The target is nicotinic acid mononucleotide adenyltransferase from Robiginitalea.

Target sequence: MKRLILILLIVPGLMLAQQKRDAKLLEDENLIQAVYYHPNGEISQVGTFNLQGQLHGDWISYSENGEKLSMGSYLNGEKDGKWFFWDKGILREVDYEKNLIASVQEWKEGTRLAVNR

Starting nanobody, numbered sequentially along its chain: QVQLQESGGGLVQPGGSLRLSCAASGDIDGAFFTGWYRQAPGHQRELVAVKLEDDQELYTESVKGRFTISRDNARKMVYLQMNSLKPEDTAVYYCNAIEIDFEFIGPTSYTYWGQGTQVTVSS

Predicted starting complex, target first:
């Protein structure tokens, strides 16, 4: 009796698909700057950490084509202040306070859309 | 999950040496950097040393020239060589690991701490 043996595909490429990074210690500012890359070599994320390793300062993310996807700041690991997200022609502005959304505003082609909470 | 275990602490005379080890278990390969921190009774936890994967390191001023941080990424180990120890180095020493998760809404970081290892420097 011949049976098709389902071979579990072990995908070692998961380790090879890890995002590469460059990091630089900014001693005068007590920050660690980091740049992360897409698999195609384009920049994916740029930002800083404090010396405790928490997200801190300005962060920007990019698509594989170099388009901004998000931009905003962290304060000691928590989103703080105004954030911008770009998705399918819509700009979403989000005001954060300690990671909590305080307000949301959306725009399309310079025209304000309904406010989402 | 990431778990950290410090070891190598103990009682030592002034001028002596200790080597602390931090063993990591679980999926720590995504950790961006690892450092050593210490906390004396009645004080806040303070930075001792940070080491990036290259040769970039930072030490708090009071330990420069006496302490050396090193990493063995293959064994998932971080070390702190402490030479010329002084009574003011007495503290519980901790290592940390940071896990970063990238989301469309920006990254999220998680900090893991070990249980600590006591270093006591006394005459």
């Amino acid at each position: 009796m011949k049976r098709l043996i389902l071979i579990l595909l072990i995908v070692p490429g998961l380790m090879l698909a890890q995002q590469k990074r460059d990091a630089k210690l900014l001693e005068d500012e007590n920050l660690i700057q980091a740049v992360y890359y897409h698999p195609n070599g384009e920049i994916s994320q740029v930002g800083t950490f404090n010396l405790q390793g928490q997200l801190h300062g300005d962060w920007i993310s990019y698509s594989e084509n170099g388009e901004k996807l998000s931009m905003g700041s962290y304060l000691n690991g928590e989103k703080d202040g105004k954030w911008f997200f770009w998705d399918k022609g819509i700009l979403r502005e989000v005001d954060y306070e300690k990671n909590l959304i305080a307000s949301v505003q959306e725009w399309k082609e310079g025209t304000r859309l309904a406010v989402n909470r | 999950q990431v778990q950290l275990q410090e070891s190598g602490g103990g009682l030592v005379q002034p001028g002596g040496s200790l080597r602390l080890s931090c063993a990591a278990s679980g999926d720590i390969d995504g950790a961006f950097f690892t450092g050593w921190y210490r906390q004396a009774p009645g004080h806040q936890r303070e930075l001792v040393a940070v080491k990036l994967e290259d040769d970039q390191e930072l030490y708090t001023e009071s330990v420069k020239g006496r302490f050396t941080i090193s990493r063995d990424n293959a064994r998932k180990m971080v070390y702190l060589q402490m030479n010329s120890l002084k009574p003011e180095d007495t503290a519980v020493y901790y290592c940390n690991a940071i896990e970063i998760d990238f989301e469309f809404i920006g990254p999220t970081s998680y900090t893991y701490w070990g249980q600590g290892t006591q270093v006591t420097v006394s005459s």

All structures and binding outcomes here are computed predictions, not measurements.

Problem: What does F102E/I105V/S109A, all in CDR3, do to the starting nanobody?

Solution: The predicted effect is strongly negative, and the mutant cannot be placed reliably on the target. Originally, F102 rests against target Y36 and Q45, I105 against target F85, and S109 against target L55. Adding charge and trimming side chains probably undermines this largely hydrophobic packing.

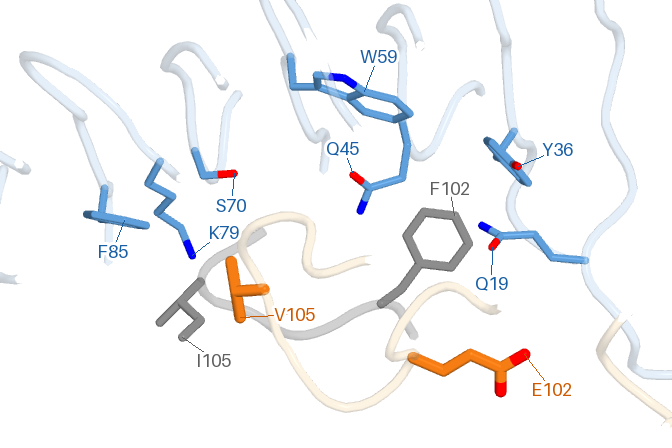
I105V and F102E near target Y36, Q45 and F85, with old side chains gray, new ones orange and target residues blue. Throughout, dashed lines are the polar contacts of just the one model drawn; the description keeps to bonds found in a majority of the models.

Problem: How does F33M/L52S/T108S, one edit in each CDR, fare?

Solution: Its predicted effect is strongly negative, with no dependable pose. In the parent sequence, F33 and L52 both touch target I32, while T108 only grazes the target. Losing an aromatic ring and a leucine may loosen that shared patch.

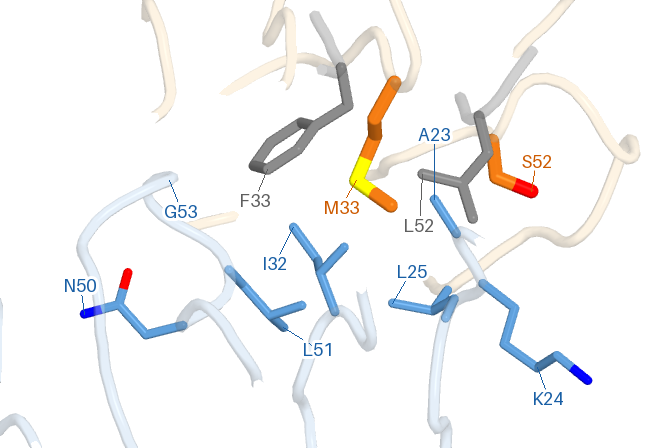
F33M and L52S beside target L25, I32 and G53.

Problem: What about F32M/V50I/T111D?

Solution: The predicted effect is sharply negative, leaving the binding mode uncertain. Binder V50 and T111 have little or no target contact, whereas CDR1's F32 lies against target R21. Aromatic rings pair well with arginine, so that loss is a plausible cause.

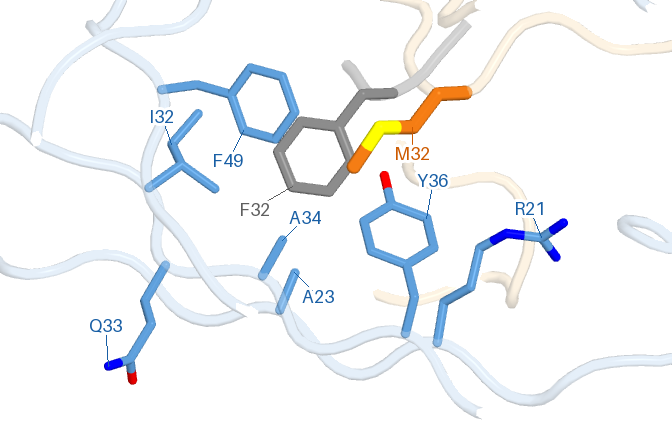
F32M among target R21, I32 and F49.

Problem: Does L52V/N96Q/T108M help?

Solution: No, the predicted effect is negative. Valine shortens a CDR2 side chain that reaches target A23, K24, L25 and I32, and the CDR3 edits enlarge residues at the interface's fringe. Without a trustworthy pose, the cause stays open.

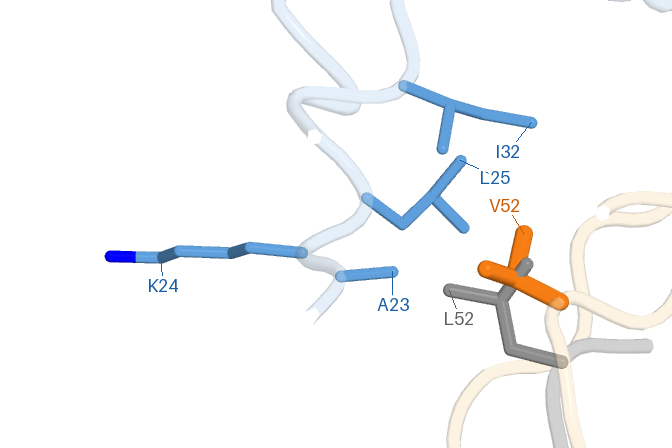
L52V beside target A23, K24, L25 and I32.

Problem: What follows from L58Y/N96L/G106R?

Solution: A large negative effect is predicted, and no convincing complex emerges. CDR2's L58 originally fits against target L25, E27 and L51, while CDR3's G106 skims target Y74. Tyrosine and arginine may be too bulky for this arrangement.

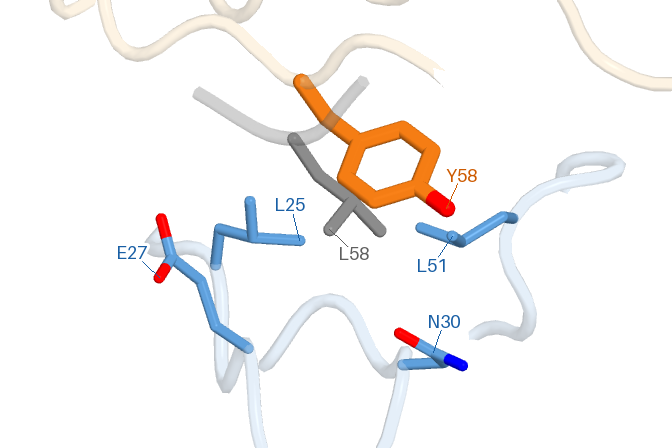
L58Y near target L25, E27 and L51.

Problem: And L58H/G106T?

Solution: The predicted effect is strongly positive, and this mutant becomes the parent sequence. H58 keeps target L25 and L51 but lets go of E27. T106 adds packing against target K79 and W83, where glycine has no side chain to offer. Nearby, binder F102 gains target W59, and CDR3 trades a backbone hydrogen bond with target Y74 for one with S61. Threonine may seat the loop better, though neither edit is tested alone.

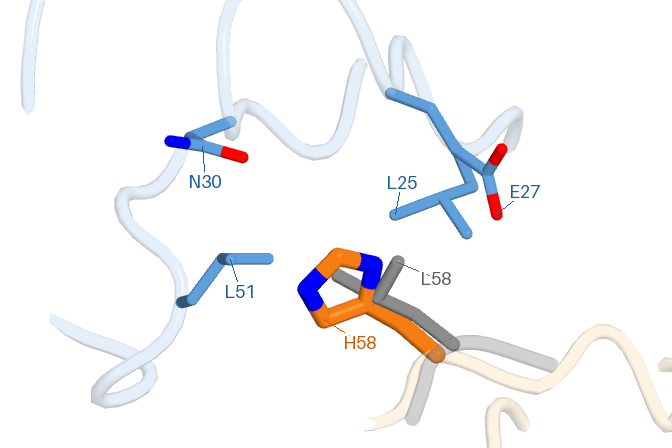
L58H near target L25, E27 and L51.

Problem: How does G30S/F33A/E53G, in CDR1 and CDR2, compare?

Solution: It has a strongly negative predicted effect. S30 preserves a backbone hydrogen bond to target R21, but G53 loses the salt bridge to that arginine, and A33 no longer reaches target I32 or G53. Either loss could be costly.

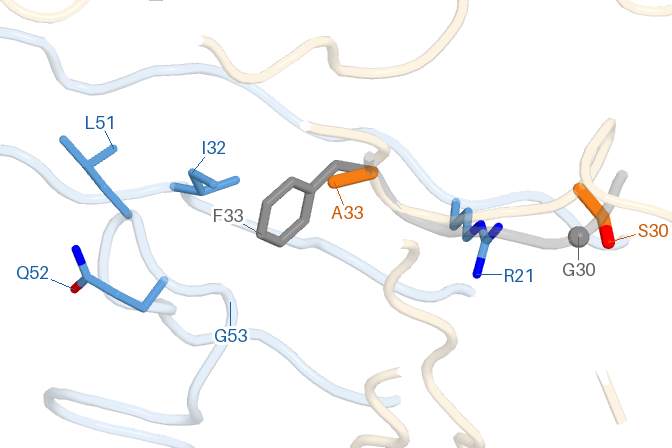
F33A and G30S with target R21, I32 and G53.

Problem: What does G30D/I100V/F104R do?

Solution: The predicted effect is positive, so all three edits carry forward. Their contacts do not explain it: D30 and R104 keep backbone hydrogen bonds to target R21 and Q45 respectively, and V100 still meets target F49. Aspartate may simply suit the positive charge around that target arginine.

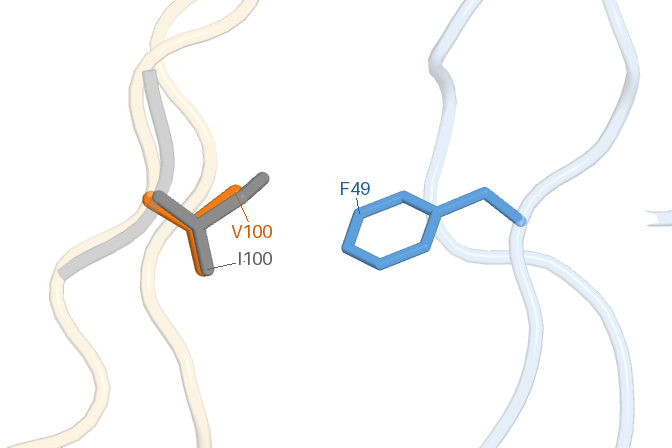
I100V beside target F49.

Problem: Is E57T/P107A/S109T an improvement?

Solution: No, its predicted effect is negative. Binder position 57 stays peripheral and T109 retains target L55, but A107 loses proline's contact with target W59. Proline probably offers CDR3 both stiffness and a ring to lay against tryptophan.

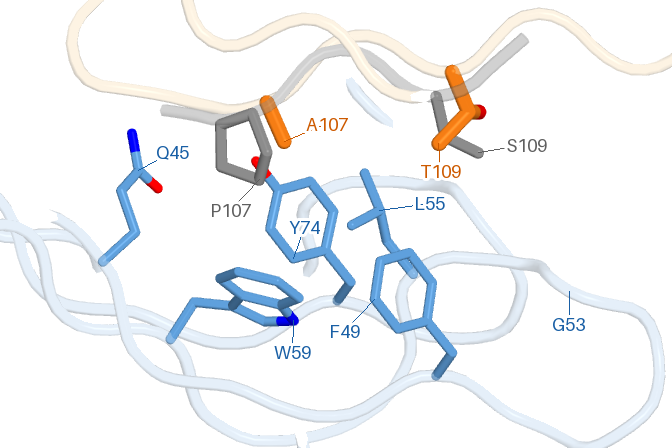
P107A and S109T near target L55 and W59.

Problem: Where does F33L/F102L/T106G lead?

Solution: To a negative predicted effect. L33 loses target G53, L102 loses target R21, A34 and W59, and G106 gives up target K79 and W83. Several CDR3 hydrogen bonds also disappear. New contacts elsewhere apparently cannot make up for the smaller side chains.

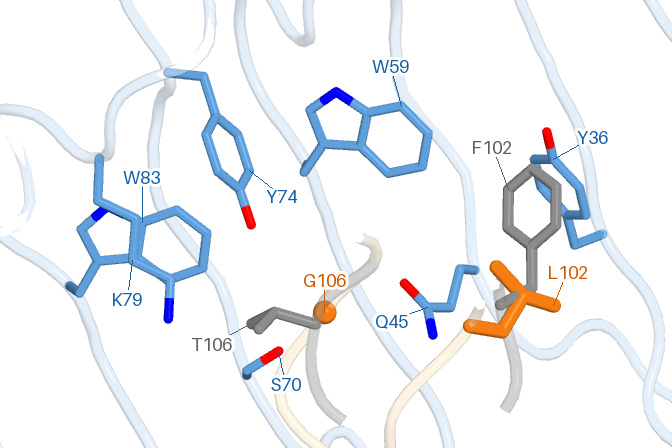
F102L and T106G among target Y36, W59, K79 and W83.

Problem: What happens with E99F/I105Y/S109T in CDR3?

Solution: The predicted effect is positive, making this the parent sequence. F99 makes no lasting target contact, and T109 stays on target L55. Y105 gives up packing on target S70 and F85 but keeps L69, and gains hydrogen bonds to target D87 and the W86 backbone. Tyrosine's reach and hydroxyl are the likeliest explanation, although neighboring backbone bonds also rearrange and the other edits may contribute.

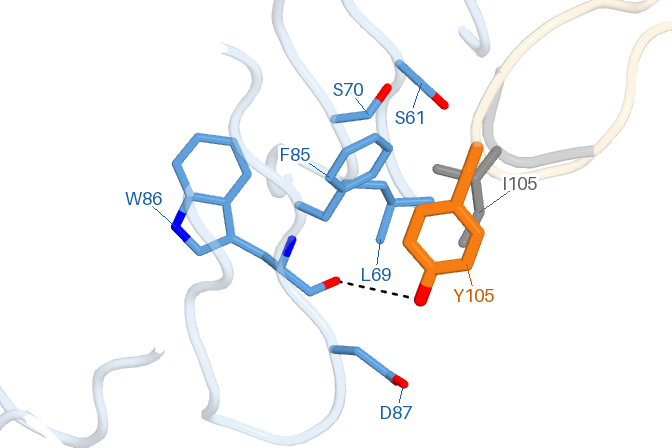
I105Y with target L69, F85, W86 and D87.

Problem: How does A31P/F33Y/L52V turn out?

Solution: The predicted effect is about neutral, and the parent sequence stays. P31 remains marginal and V52 still touches target I32. Y33 gains a hydrogen bond to the target's L51 backbone while framework Y37 loses its own. Binder D30 and H58 also shed contacts, so gains and losses may cancel.

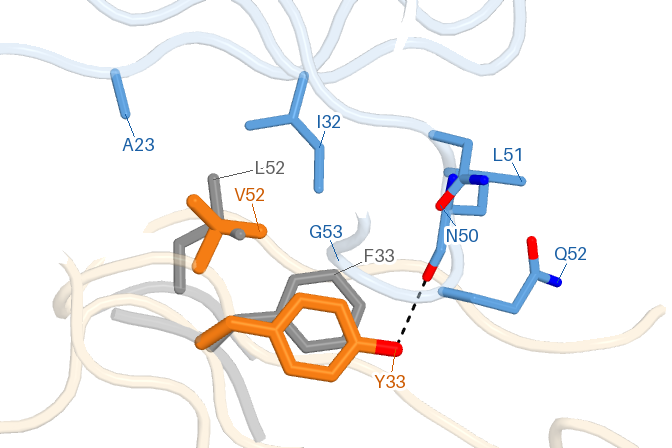
F33Y and L52V around target I32 and L51.

Problem: What comes of Q56W/F102I?

Solution: A negative effect is predicted. In CDR2, W56 leans on target L25 and I32 but forfeits glutamine's hydrogen bonds to the target backbone at A23 and L25. I102 retains target Y36 and Q45, while framework contacts with target L51 and Q52 vanish. Hydrophobic bulk seems a poor substitute for the amide.

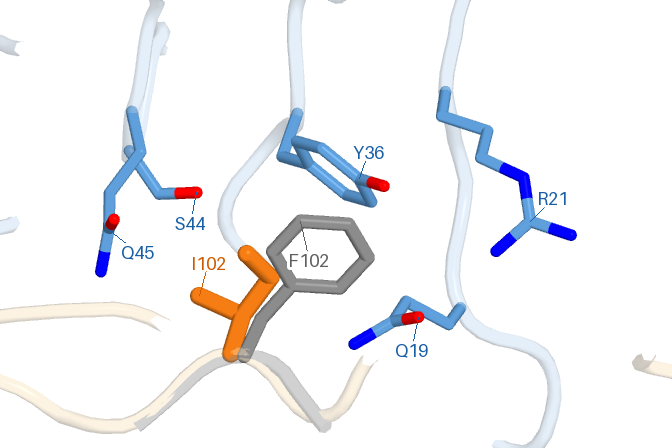
F102I near target Q19, Y36 and Q45.

Problem: And Q56I/H58Y/F102L?

Solution: Here the predicted effect is negative. Y58 and L102 keep their partners, but I56 merely touches target A23, and its side chain cannot hydrogen bond. CDR1 loses contacts too. This again suggests a need for glutamine's polar tip, without isolating it.

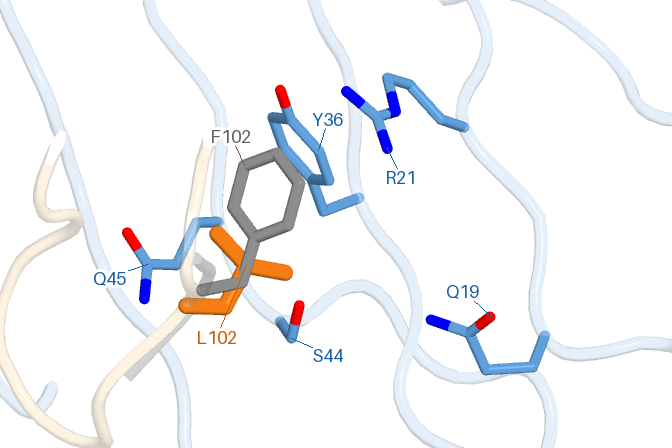
F102L near target Y36 and Q45.

Problem: How does CDR3 respond to F102N/R104I/T106D?

Solution: The predicted effect is strongly negative. N102 loses target Q45, and I104 loses arginine's salt bridge to target E64. D106 exchanges packing on target W83 for a salt bridge with K79, which appears insufficient, especially as binder Y105 also loses its bonds to target W86 and D87.

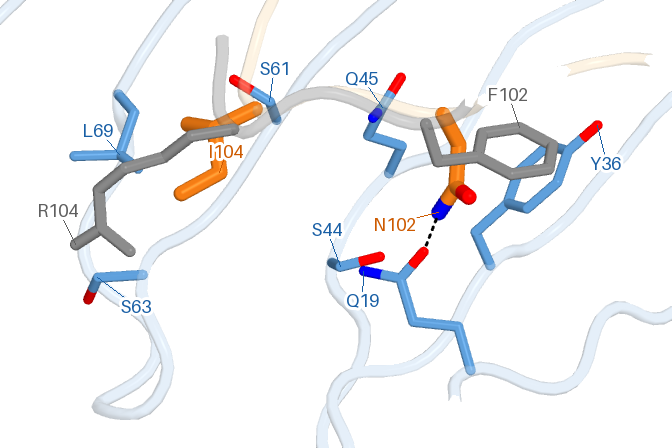
F102N and R104I among target Y36, Q45, S61 and L69.

Problem: What does F32L/F102Y/T106A bring?

Solution: Its predicted effect is negative. L32 loses target A23, I32 and A34, Y102 shifts from target Y36 to S44, and A106 no longer reaches target W83. Lost packing seems to outweigh new salt bridges from binder D30 to target K20 and R21.

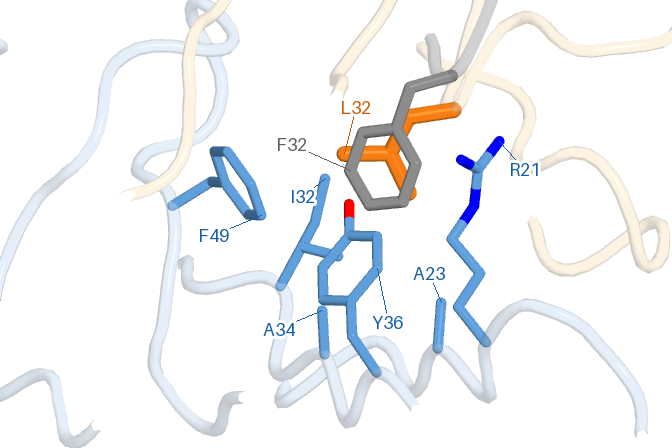
F32L among target R21, A23, I32, A34 and F49.

The best design carries G30D/L58H/E99F/I100V/F104R/I105Y/G106T/S109T, and its predicted interface is confident. Relative to the start, the combined predicted effect is strongly positive.

Final sequence: QVQLQESGGGLVQPGGSLRLSCAASGDIDDAFFTGWYRQAPGHQRELVAVKLEDDQEHYTESVKGRFTISRDNARKMVYLQMNSLKPEDTAVYYCNAIFVDFERYTPTTYTYWGQGTQVTVSS

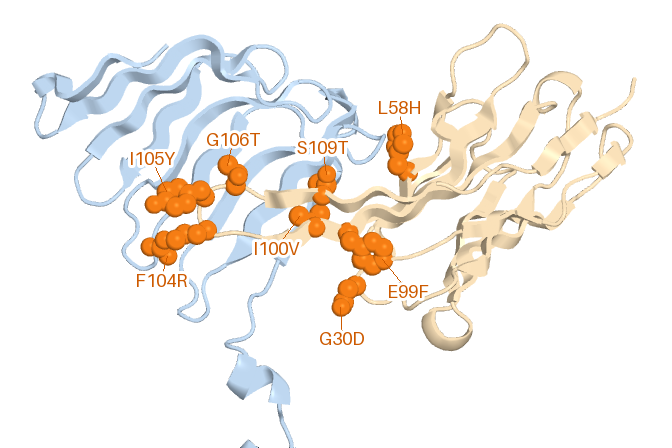
The final complex, with the target pale blue, the binder pale orange and side chains that differ from the start as orange spheres.

Against this target, the predictions favor aromatic rings at binder positions 32 and 33, covering the patch around target I32, and phenylalanine at 102 against target Y36 and Q45. In CDR2, they favor glutamate at 53 for target R21, glutamine at 56 for the target backbone, and histidine at 58 beside target L25 and L51. In CDR3, the preferred combination is arginine at 104 near target E64, tyrosine at 105 reaching target D87, threonine at 106 on target W83, and proline at 107 on target W59.

Because the edits come in groups, these preferences are inferences. The predictions generally disfavor shrinking the aromatic anchors, making position 56 hydrophobic, and trading close packing for new salt bridges.